A binder for this site on a putative PDDEXK endonuclease from Corynebacterium faces a mixed chemical problem. A helical face carries small, nonpolar side chains interspersed with polar ones, and charged residues lie around its edges. The binder, a nanobody, has to cover the nonpolar surface without stranding polar groups away from water.

Target sequence: MPRNRRSAKQAGTRFERTTADYMRDVTGQPVDRLVKTGAKDRGDVGPFRNAQGDLVAVECKDTSRLELSQWIGEAHAEAVNYGAVTGIVVHKRKGFTAPGKQWVTMTLDDLLTIMGVRND

Starting nanobody: QVQLVESGGGLVQAGGSLRLSCVVSGSISNVYFLGWYRQAPGKQRELVAAIIEGDGIYYVDSVKGRFTISKDNAKKTVYLQMNSLKPEDTADYFCNLADEYNLRDNVWGQGTQVTVSS

Backbone model:
Amino acid sequence: MPRNRRSAKQAGTRFERTTADYMRDVTGQPVDRLVKTGAKDRGDVGPFRNAQGDLVAVECKDTSRLELSQWIGEAHAEAVNYGAVTGIVVHKRKGFTAPGKQWVTMTLDDLLTIMGVRND
Amino acid sequence: QVQLVESGGGLVQAGGSLRLSCVVSGSISNVYFLGWYRQAPGKQRELVAAIIEGDGIYYVDSVKGRFTISKDNAKKTVYLQMNSLKPEDTADYFCNLADEYNLRDNVWGQGTQVTVSS
């Protein structure tokens, strides 16, 4: 019987790598898988900057079960630690393998902040 | 200007408990994120627990079931109740408060040392 934990770990690592590679290729930024130091402290891939040059923390999730509130909380806590303006979650979209077609979850405030369009 | 002052750290035996306090002073309009982080010697700072928008509570796996974050808005204080302490919990503990709209707009406290002896 294959071990689901081993397969899930390899799938998650692979998802991070493909996400980072795609972001690097499309944006020209030096996005890569981030070195883990025990606890989550900078997100899964980076560095990534918005048009204003602000860091954005990026989490990656390759799981079948959606945990949006938990994931956003993690991304925001990492953003605080990383010095990013906010954090987002890139996660697997069932039936799609292309990295540009995966889901991204963020709050509306996150979107407005990343776009640099807040006037408050 | 906002200032954060942590207290409650100290030396405690493994299995013991401590309650950390973080008192927030100054003018605060839109608090989104309140968190406790810790940094052991030679390690990067890591999340311990956070309250987001007052109702979302998050813990790193290593402290779930042992630590509890809470706040008292009237006292402008954030707490971290730490139970069943382990030597691995030894670190400087820092609180952080971040703006509702830009998490980079945040404030760190000076920290309070927790040492857990075996």

Residues are numbered sequentially along each chain, without an antibody numbering scheme. All structures and binding changes here are computed predictions rather than observations. Each step makes substitutions in the nanobody and compares the variant with the parent sequence, the best design up to that point.

## Step 1: Positions 33, 101 and 103

Variant F33Y+Y101F+L103V is predicted to be strongly affinity-lowering. In the parent, CDR1 Phe33 rests on target Ala77 and Val80. In CDR3, Tyr101 lies against target Asp109 and Arg118, while Leu103 touches target His76, Val80 and Thr86. The variant cannot be placed reliably, so its contacts are unknown. Adding a hydroxyl beside nonpolar surface, removing one beside charges, or shortening the leucine could each contribute.

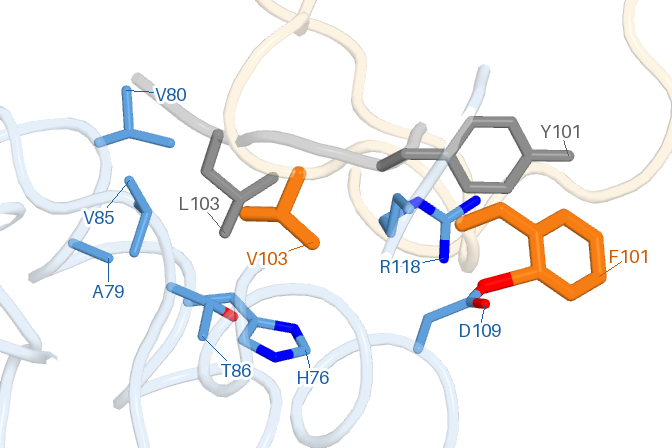
L103V and Y101F near target His76, Val80, Asp109 and Arg118, with old side chains gray, new ones orange and target residues blue. These views use one predicted model apiece and draw its polar contacts as dashes; a bond that most other predictions lack is treated as absent in the text.

## Step 2: Positions 101 and 103

Under Y101F+L103I, predicted affinity moves sharply downward, again without a dependable binding geometry. Both substitutions look conservative, but isoleucine branches next to the backbone, and the parent's Leu103 forms a main-chain hydrogen bond with target Val85. Earlier branching may disturb that pairing, although the missing tyrosine hydroxyl is also a candidate.

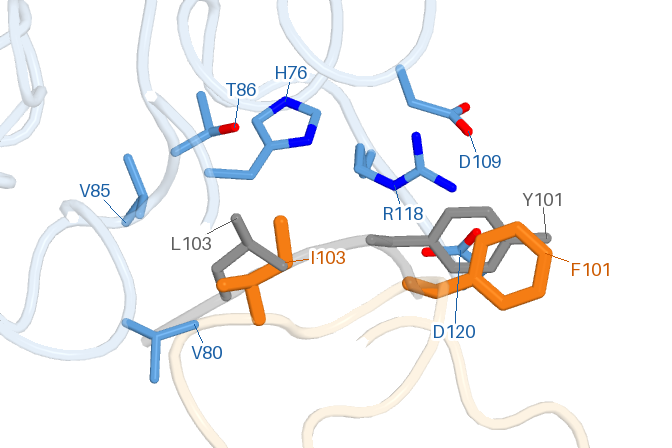
L103I and Y101F with target His76, Val85, Asp109 and Arg118.

## Step 3: Positions 58 and 103

Y58W+L103I is likely a major setback for predicted binding. CDR2 Tyr58 hydrogen-bonds to the backbone of target Ser69 and covers target Gln70 and Gly73. Tryptophan is bulkier and lacks the hydroxyl. No trustworthy complex emerges, and since L103I is also present, the tryptophan's own effect is unknown.

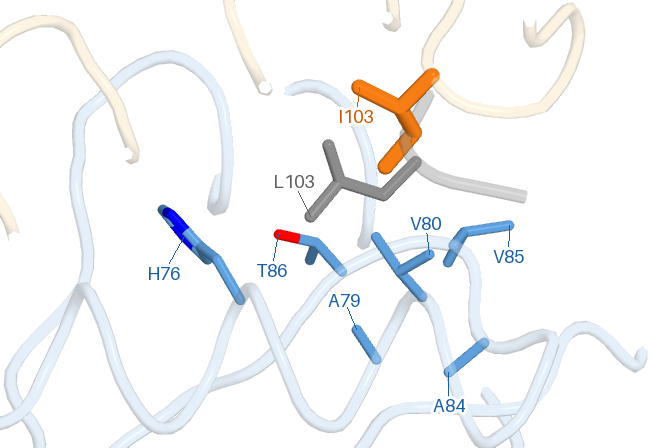
L103I with target His76, Val80, Val85 and Thr86.

## Step 4: Positions 32 and 102

Once Y32V+N102K is in the sequence, affinity is expected to be much lower. CDR1 Tyr32 both leans on and hydrogen-bonds to target His76, and valine has neither the reach nor the polar tip. Lysine introduces a charge where CDR3 Asn102 meets nonpolar target Val85. Either could explain why the variant finds no convincing position.

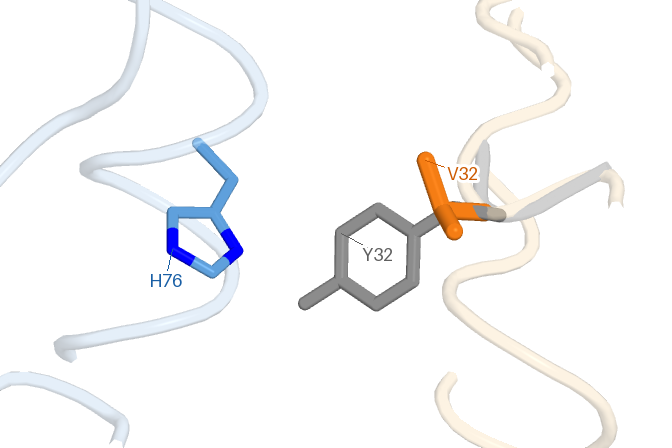
Y32V beside target His76, with the variant laid onto the parent's pose.

## Step 5: Positions 96 and 101

The computed binding call for N96W+Y101S is a large loss. Asn96, at the base of CDR3, contacts target Val80, and tryptophan may crowd that spot. Serine keeps a hydroxyl at binder position 101 but gives up the ring that spans target Asp109 and Arg118. The model leaves the complex unresolved.

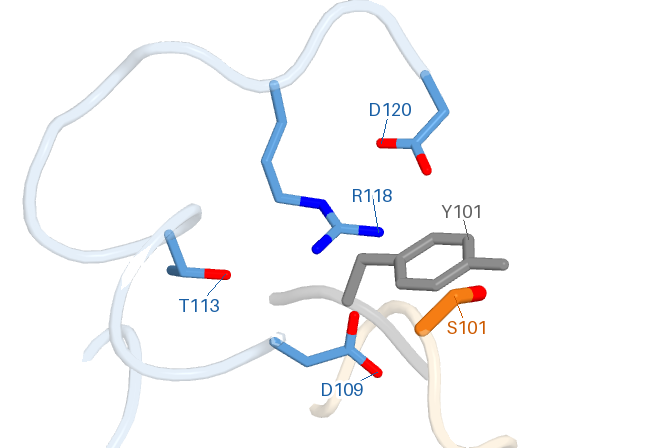
Y101S with target Asp109, Thr113 and Arg118.

## Step 6: Positions 101 and 103

Variant Y101R+L103P is modelled as strongly affinity-lowering, with no reliable orientation. Arginine at binder position 101 might pair with target Asp109, but it would also approach target Arg118. Proline lacks a backbone NH and restricts the chain, which may be a poor match where Leu103 pairs with the main chain of target Val85.

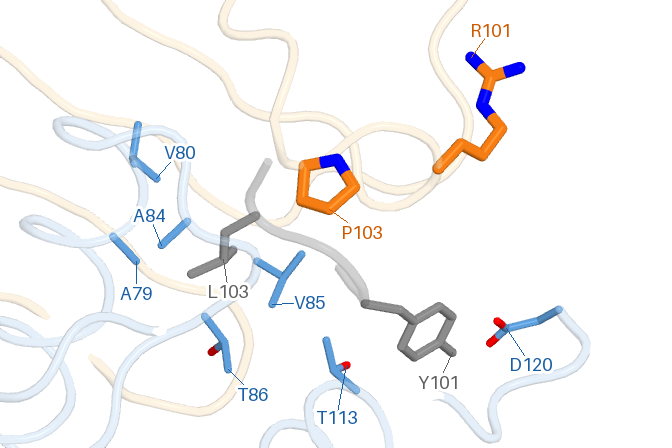
L103P and Y101R with target Val80, Val85, Thr86 and Thr113.

## Step 7: Positions 32, 98 and 103

Under Y32F+A98L+L103F, modelled affinity falls steeply. Binder Phe32 cannot make the tyrosine's side-chain hydrogen bond to target His76. CDR3 Ala98 only grazes target Val80, and enlarging it together with neighboring Leu103 may overfill the space. With the variant's placement uncertain, crowding remains an inference.

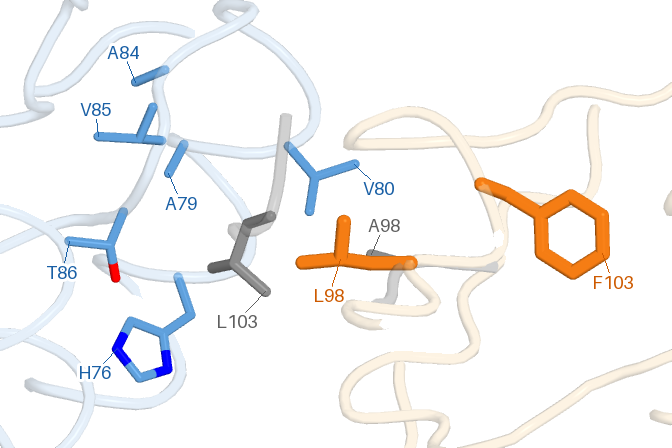
L103F and A98L, laid onto the parent's pose, near target His76, Val80 and Val85.

## Step 8: Positions 33, 98 and 104

F33S+A98M+R104Y is likely a severe setback for computed affinity. Serine removes the binder's ring from target Ala77 and Val80, while methionine adds length near the same valine. Tyrosine cannot preserve the salt bridge from CDR3 Arg104 to target Asp54. The variant yields no credible complex that could separate these effects.

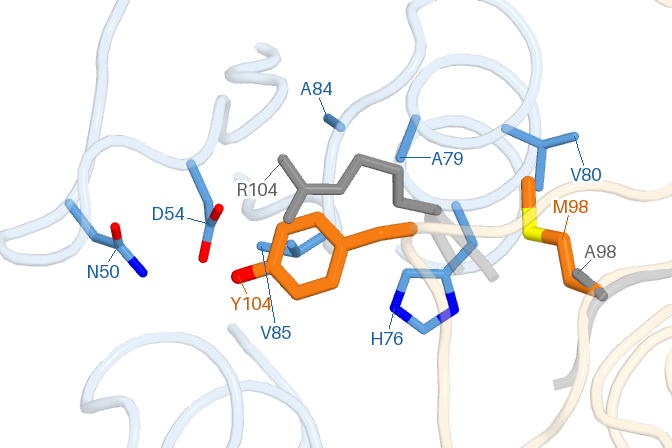
R104Y and A98M, laid onto the parent's pose, near target Asp54, Val80 and Ala84.

## Step 9: Positions 99 and 104

Once D99P+R104K is in the sequence, predicted affinity is higher. Binder Lys104 retains the salt bridge to target Asp54, the contact with target Gly83 and the main-chain bond to target Ala84, though it no longer lies against target Val85. Binder Asn106 newly touches target Val80 and hydrogen-bonds to its backbone.

Neither aspartate nor proline at CDR3 position 99 makes a lasting target contact. Proline may help by stiffening the loop, but its share cannot be separated from the lysine's. Both substitutions enter the parent sequence.

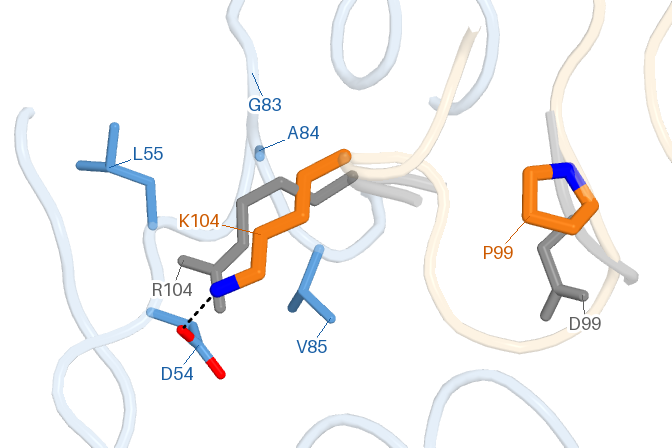
R104K and D99P with target Asp54, Gly83, Ala84 and Val85.

## Step 10: Positions 32 and 102

The predicted binding call for Y32N+N102D is a heavy loss, and the variant's location on the target is unclear. Asparagine can hydrogen-bond, but is probably too short to stand in for binder Tyr32 at target His76. Aspartate puts a negative charge at binder position 102, beside target Val85, where shedding water would be costly.

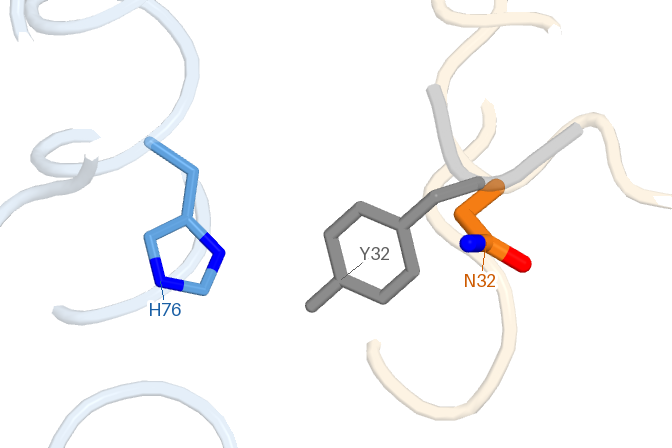
Y32N laid onto the parent's pose next to target His76.

## Step 11: Positions 32 and 101

Variant Y32F+Y101M is predicted to be severely affinity-lowering. In this parent, binder Tyr101 meets target Asp109, Arg118 and Asp120, with a backbone bond to target Thr113. Methionine offers that charged patch neither a ring nor a hydroxyl, and binder Phe32 again lacks a hydrogen-bonding group for target His76. No firm arrangement is found.

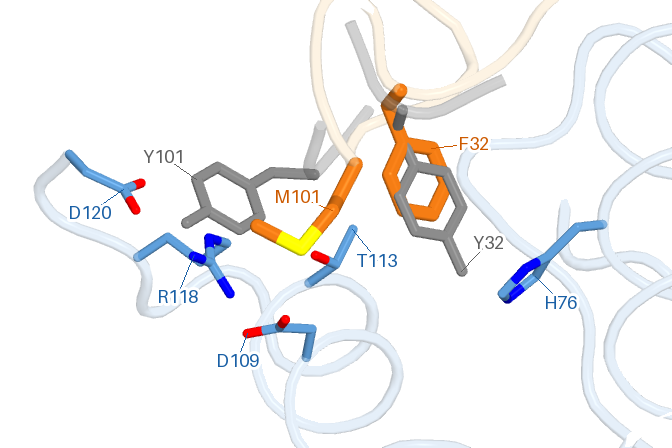
Y101M and Y32F with target His76, Asp109, Arg118 and Asp120.

## Step 12: Positions 30 and 33

Under N30S+F33M, computed affinity moves upward. Where binder Phe33 covered target Ala77 and Val80, Met33 settles against target His76 and Ala77. A flexible nonpolar chain may follow the helix better than a rigid ring. CDR1 position 30 stays clear of the target, though an indirect contribution is possible.

Framework Arg45 gains packing on target Asn81, while binder Asn102 leaves target Val85 and binder Asn106 loses its hydrogen bond. Both substitutions are carried forward.

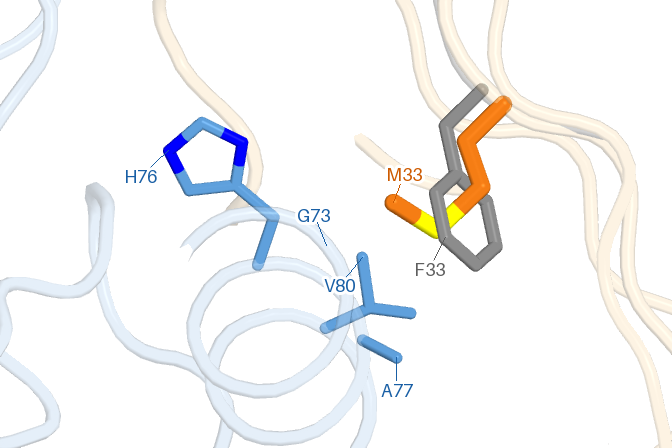
F33M with target Gly73, His76, Ala77 and Val80.

## Step 13: Positions 52, 56 and 98

I52L+G56I+A98V is likely an improvement in predicted binding. In CDR2, Leu52 keeps the contact with target Gly73. Ile56 reaches target Ser69 and Gln70, where glycine made no stable contact, and the backbone of binder Ile57 now bonds to that glutamine. Binder Val98 still only brushes target Val80, while Lys104 gains packing on target Ala84.

There are costs. Binder Glu46 approaches like-charged target Asp41, and Arg45 loses a hydrogen bond to the backbone of target Asn81. Binder Tyr32 and Tyr58 lose packing on target His76 and Gln70, respectively. The added CDR2 coverage plausibly outweighs these, though no substitution is tested alone. All three join the parent sequence.

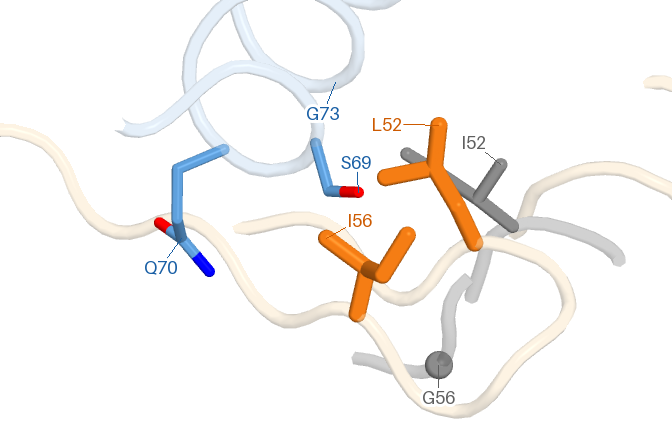
I52L and G56I with target Ser69, Gln70 and Gly73.

## Step 14: Positions 33 and 104

Once M33F+K104R is in the sequence, affinity is expected to be far lower, although both are the starting residues. Binder Phe33 trades target His76 for Val80. Lys104 in this parent rests on target Ala84 and Val85 without a salt bridge, and arginine restores the bridge to target Asp54 while leaving Ala84. Binder Tyr58, now hydrogen-bonded to target Glu74 in the parent, loses that bond.

These shifts do not fully explain so large a drop, but regaining a salt bridge evidently does not guarantee a better prediction.

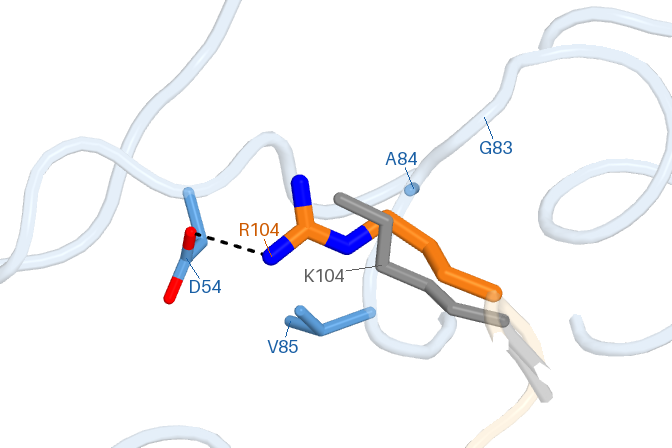
K104R with target Asp54, Gly83, Ala84 and Val85.

## Step 15: Positions 103 and 104

The modelled binding call for L103P+K104R is a large loss. Binder Pro103 no longer holds target His76 and Thr86, and Arg104 bridges to target Asp54 but leaves target Ala84 and Val85. Binder Tyr101 also comes away from target Asp109 and Arg118, suggesting that this stretch of CDR3 detaches as a unit. Renewed packing of binder Tyr32 on target His76 does not make up for it.

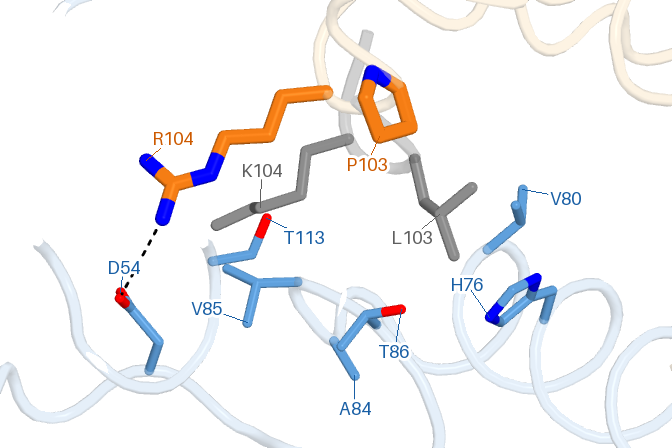
K104R and L103P with target Asp54, His76, Val85 and Thr86.

## Step 16: Positions 32, 58 and 101

Variant Y32F+Y58R+Y101V is computed to be strongly affinity-lowering. It replaces three binder tyrosines, which engage target His76, Glu74 and the Asp109/Arg118 pair, respectively. Arginine could in principle complement the glutamate, but the complex is too uncertain to show this. Losing several ring and hydroxyl contacts together is a plausible cause.

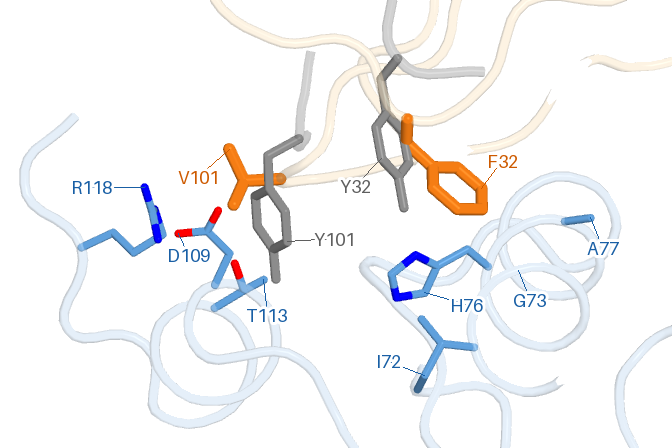
Y101V and Y32F with target His76, Asp109, Thr113 and Arg118.

## Step 17: Positions 32 and 103

Under Y32N+L103N, predicted affinity drops sharply and no well-defined complex forms. Both parent residues contact target His76. Asparagine shortens the reach of binder position 32, and at 103 it puts a polar amide in place of leucine's nonpolar tip. Similar size may be insufficient where nonpolar packing is needed.

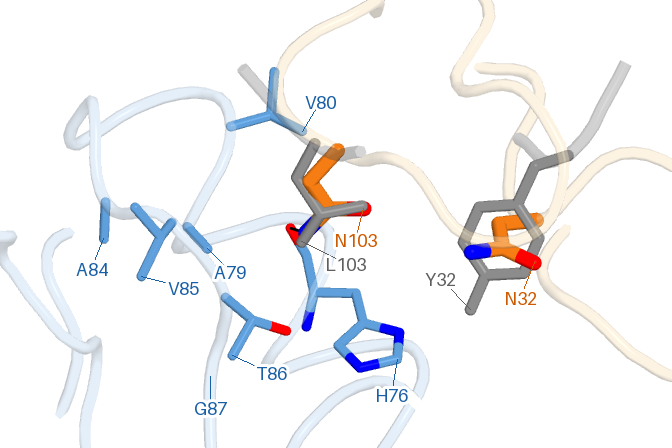
L103N and Y32N with target His76, Val80 and Thr86.

## Step 18: Positions 52 and 56

L52Q+I56H is likely a setback for predicted binding, though a milder one than the earlier losses. Binder Gln52 still touches target Gly73, but His56 only skims target Ser69 and leaves Gln70. The backbone bond from binder Ile57 to target Gln70 disappears, as does the unfavorable approach of binder Glu46 to target Asp41. This end of the helix appears to prefer aliphatic partners, and the parent sequence stands.

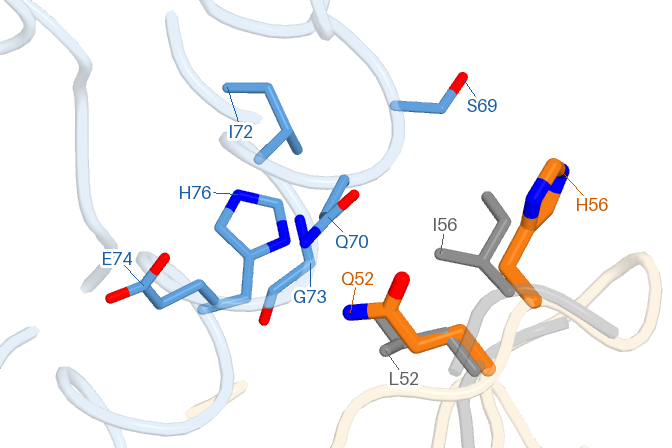
L52Q and I56H with target Ser69, Gln70 and Gly73.

## What this target wants from a binder

The best design comes from step 13 and carries N30S+F33M+I52L+G56I+A98V+D99P+R104K. It is predicted to bind far better than the starting nanobody, with moderate confidence in the modelled interface.

Final nanobody: QVQLVESGGGLVQAGGSLRLSCVVSGSISSVYMLGWYRQAPGKQRELVAAILEGDIIYYVDSVKGRFTISKDNAKKTVYLQMNSLKPEDTADYFCNLVPEYNLKDNVWGQGTQVTVSS

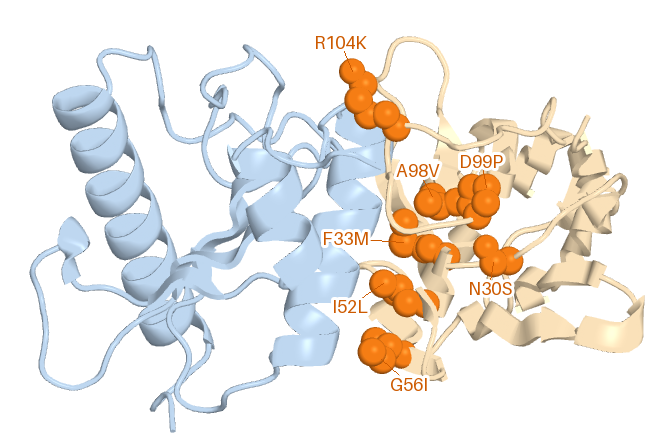
The final complex, with the target pale blue, the binder pale orange and side chains that differ from the start as orange spheres.

The predictions favor nonpolar, nonaromatic side chains along the target helix: binder Met33 on target His76 and Ala77, Leu52 on target Gly73, and Ile56 on target Ser69 and Gln70. They favor tyrosines where the surface is polar, with binder Tyr32 at target His76, Tyr58 at target Glu74, and Tyr101 across target Asp109 and Arg118. The framework participates too, as binder Tyr37 and Arg45 hold target Asn81, and Leu47 meets target Asp41 and Ala77.

In CDR3, the favored combination is Pro99, Leu103 against target His76 and Thr86, and Lys104 along target Ala84 and Val85. Because substitutions always came in groups, these preferences describe combinations rather than proven individual effects. The predictions argue against polar replacements at binder positions 52 and 56, and against returning to Arg104 for its salt bridge alone. Above all, they caution against replacing binder Tyr32, Tyr101 or Leu103, since every variant that does so is predicted to bind far more weakly, even when the change looks conservative.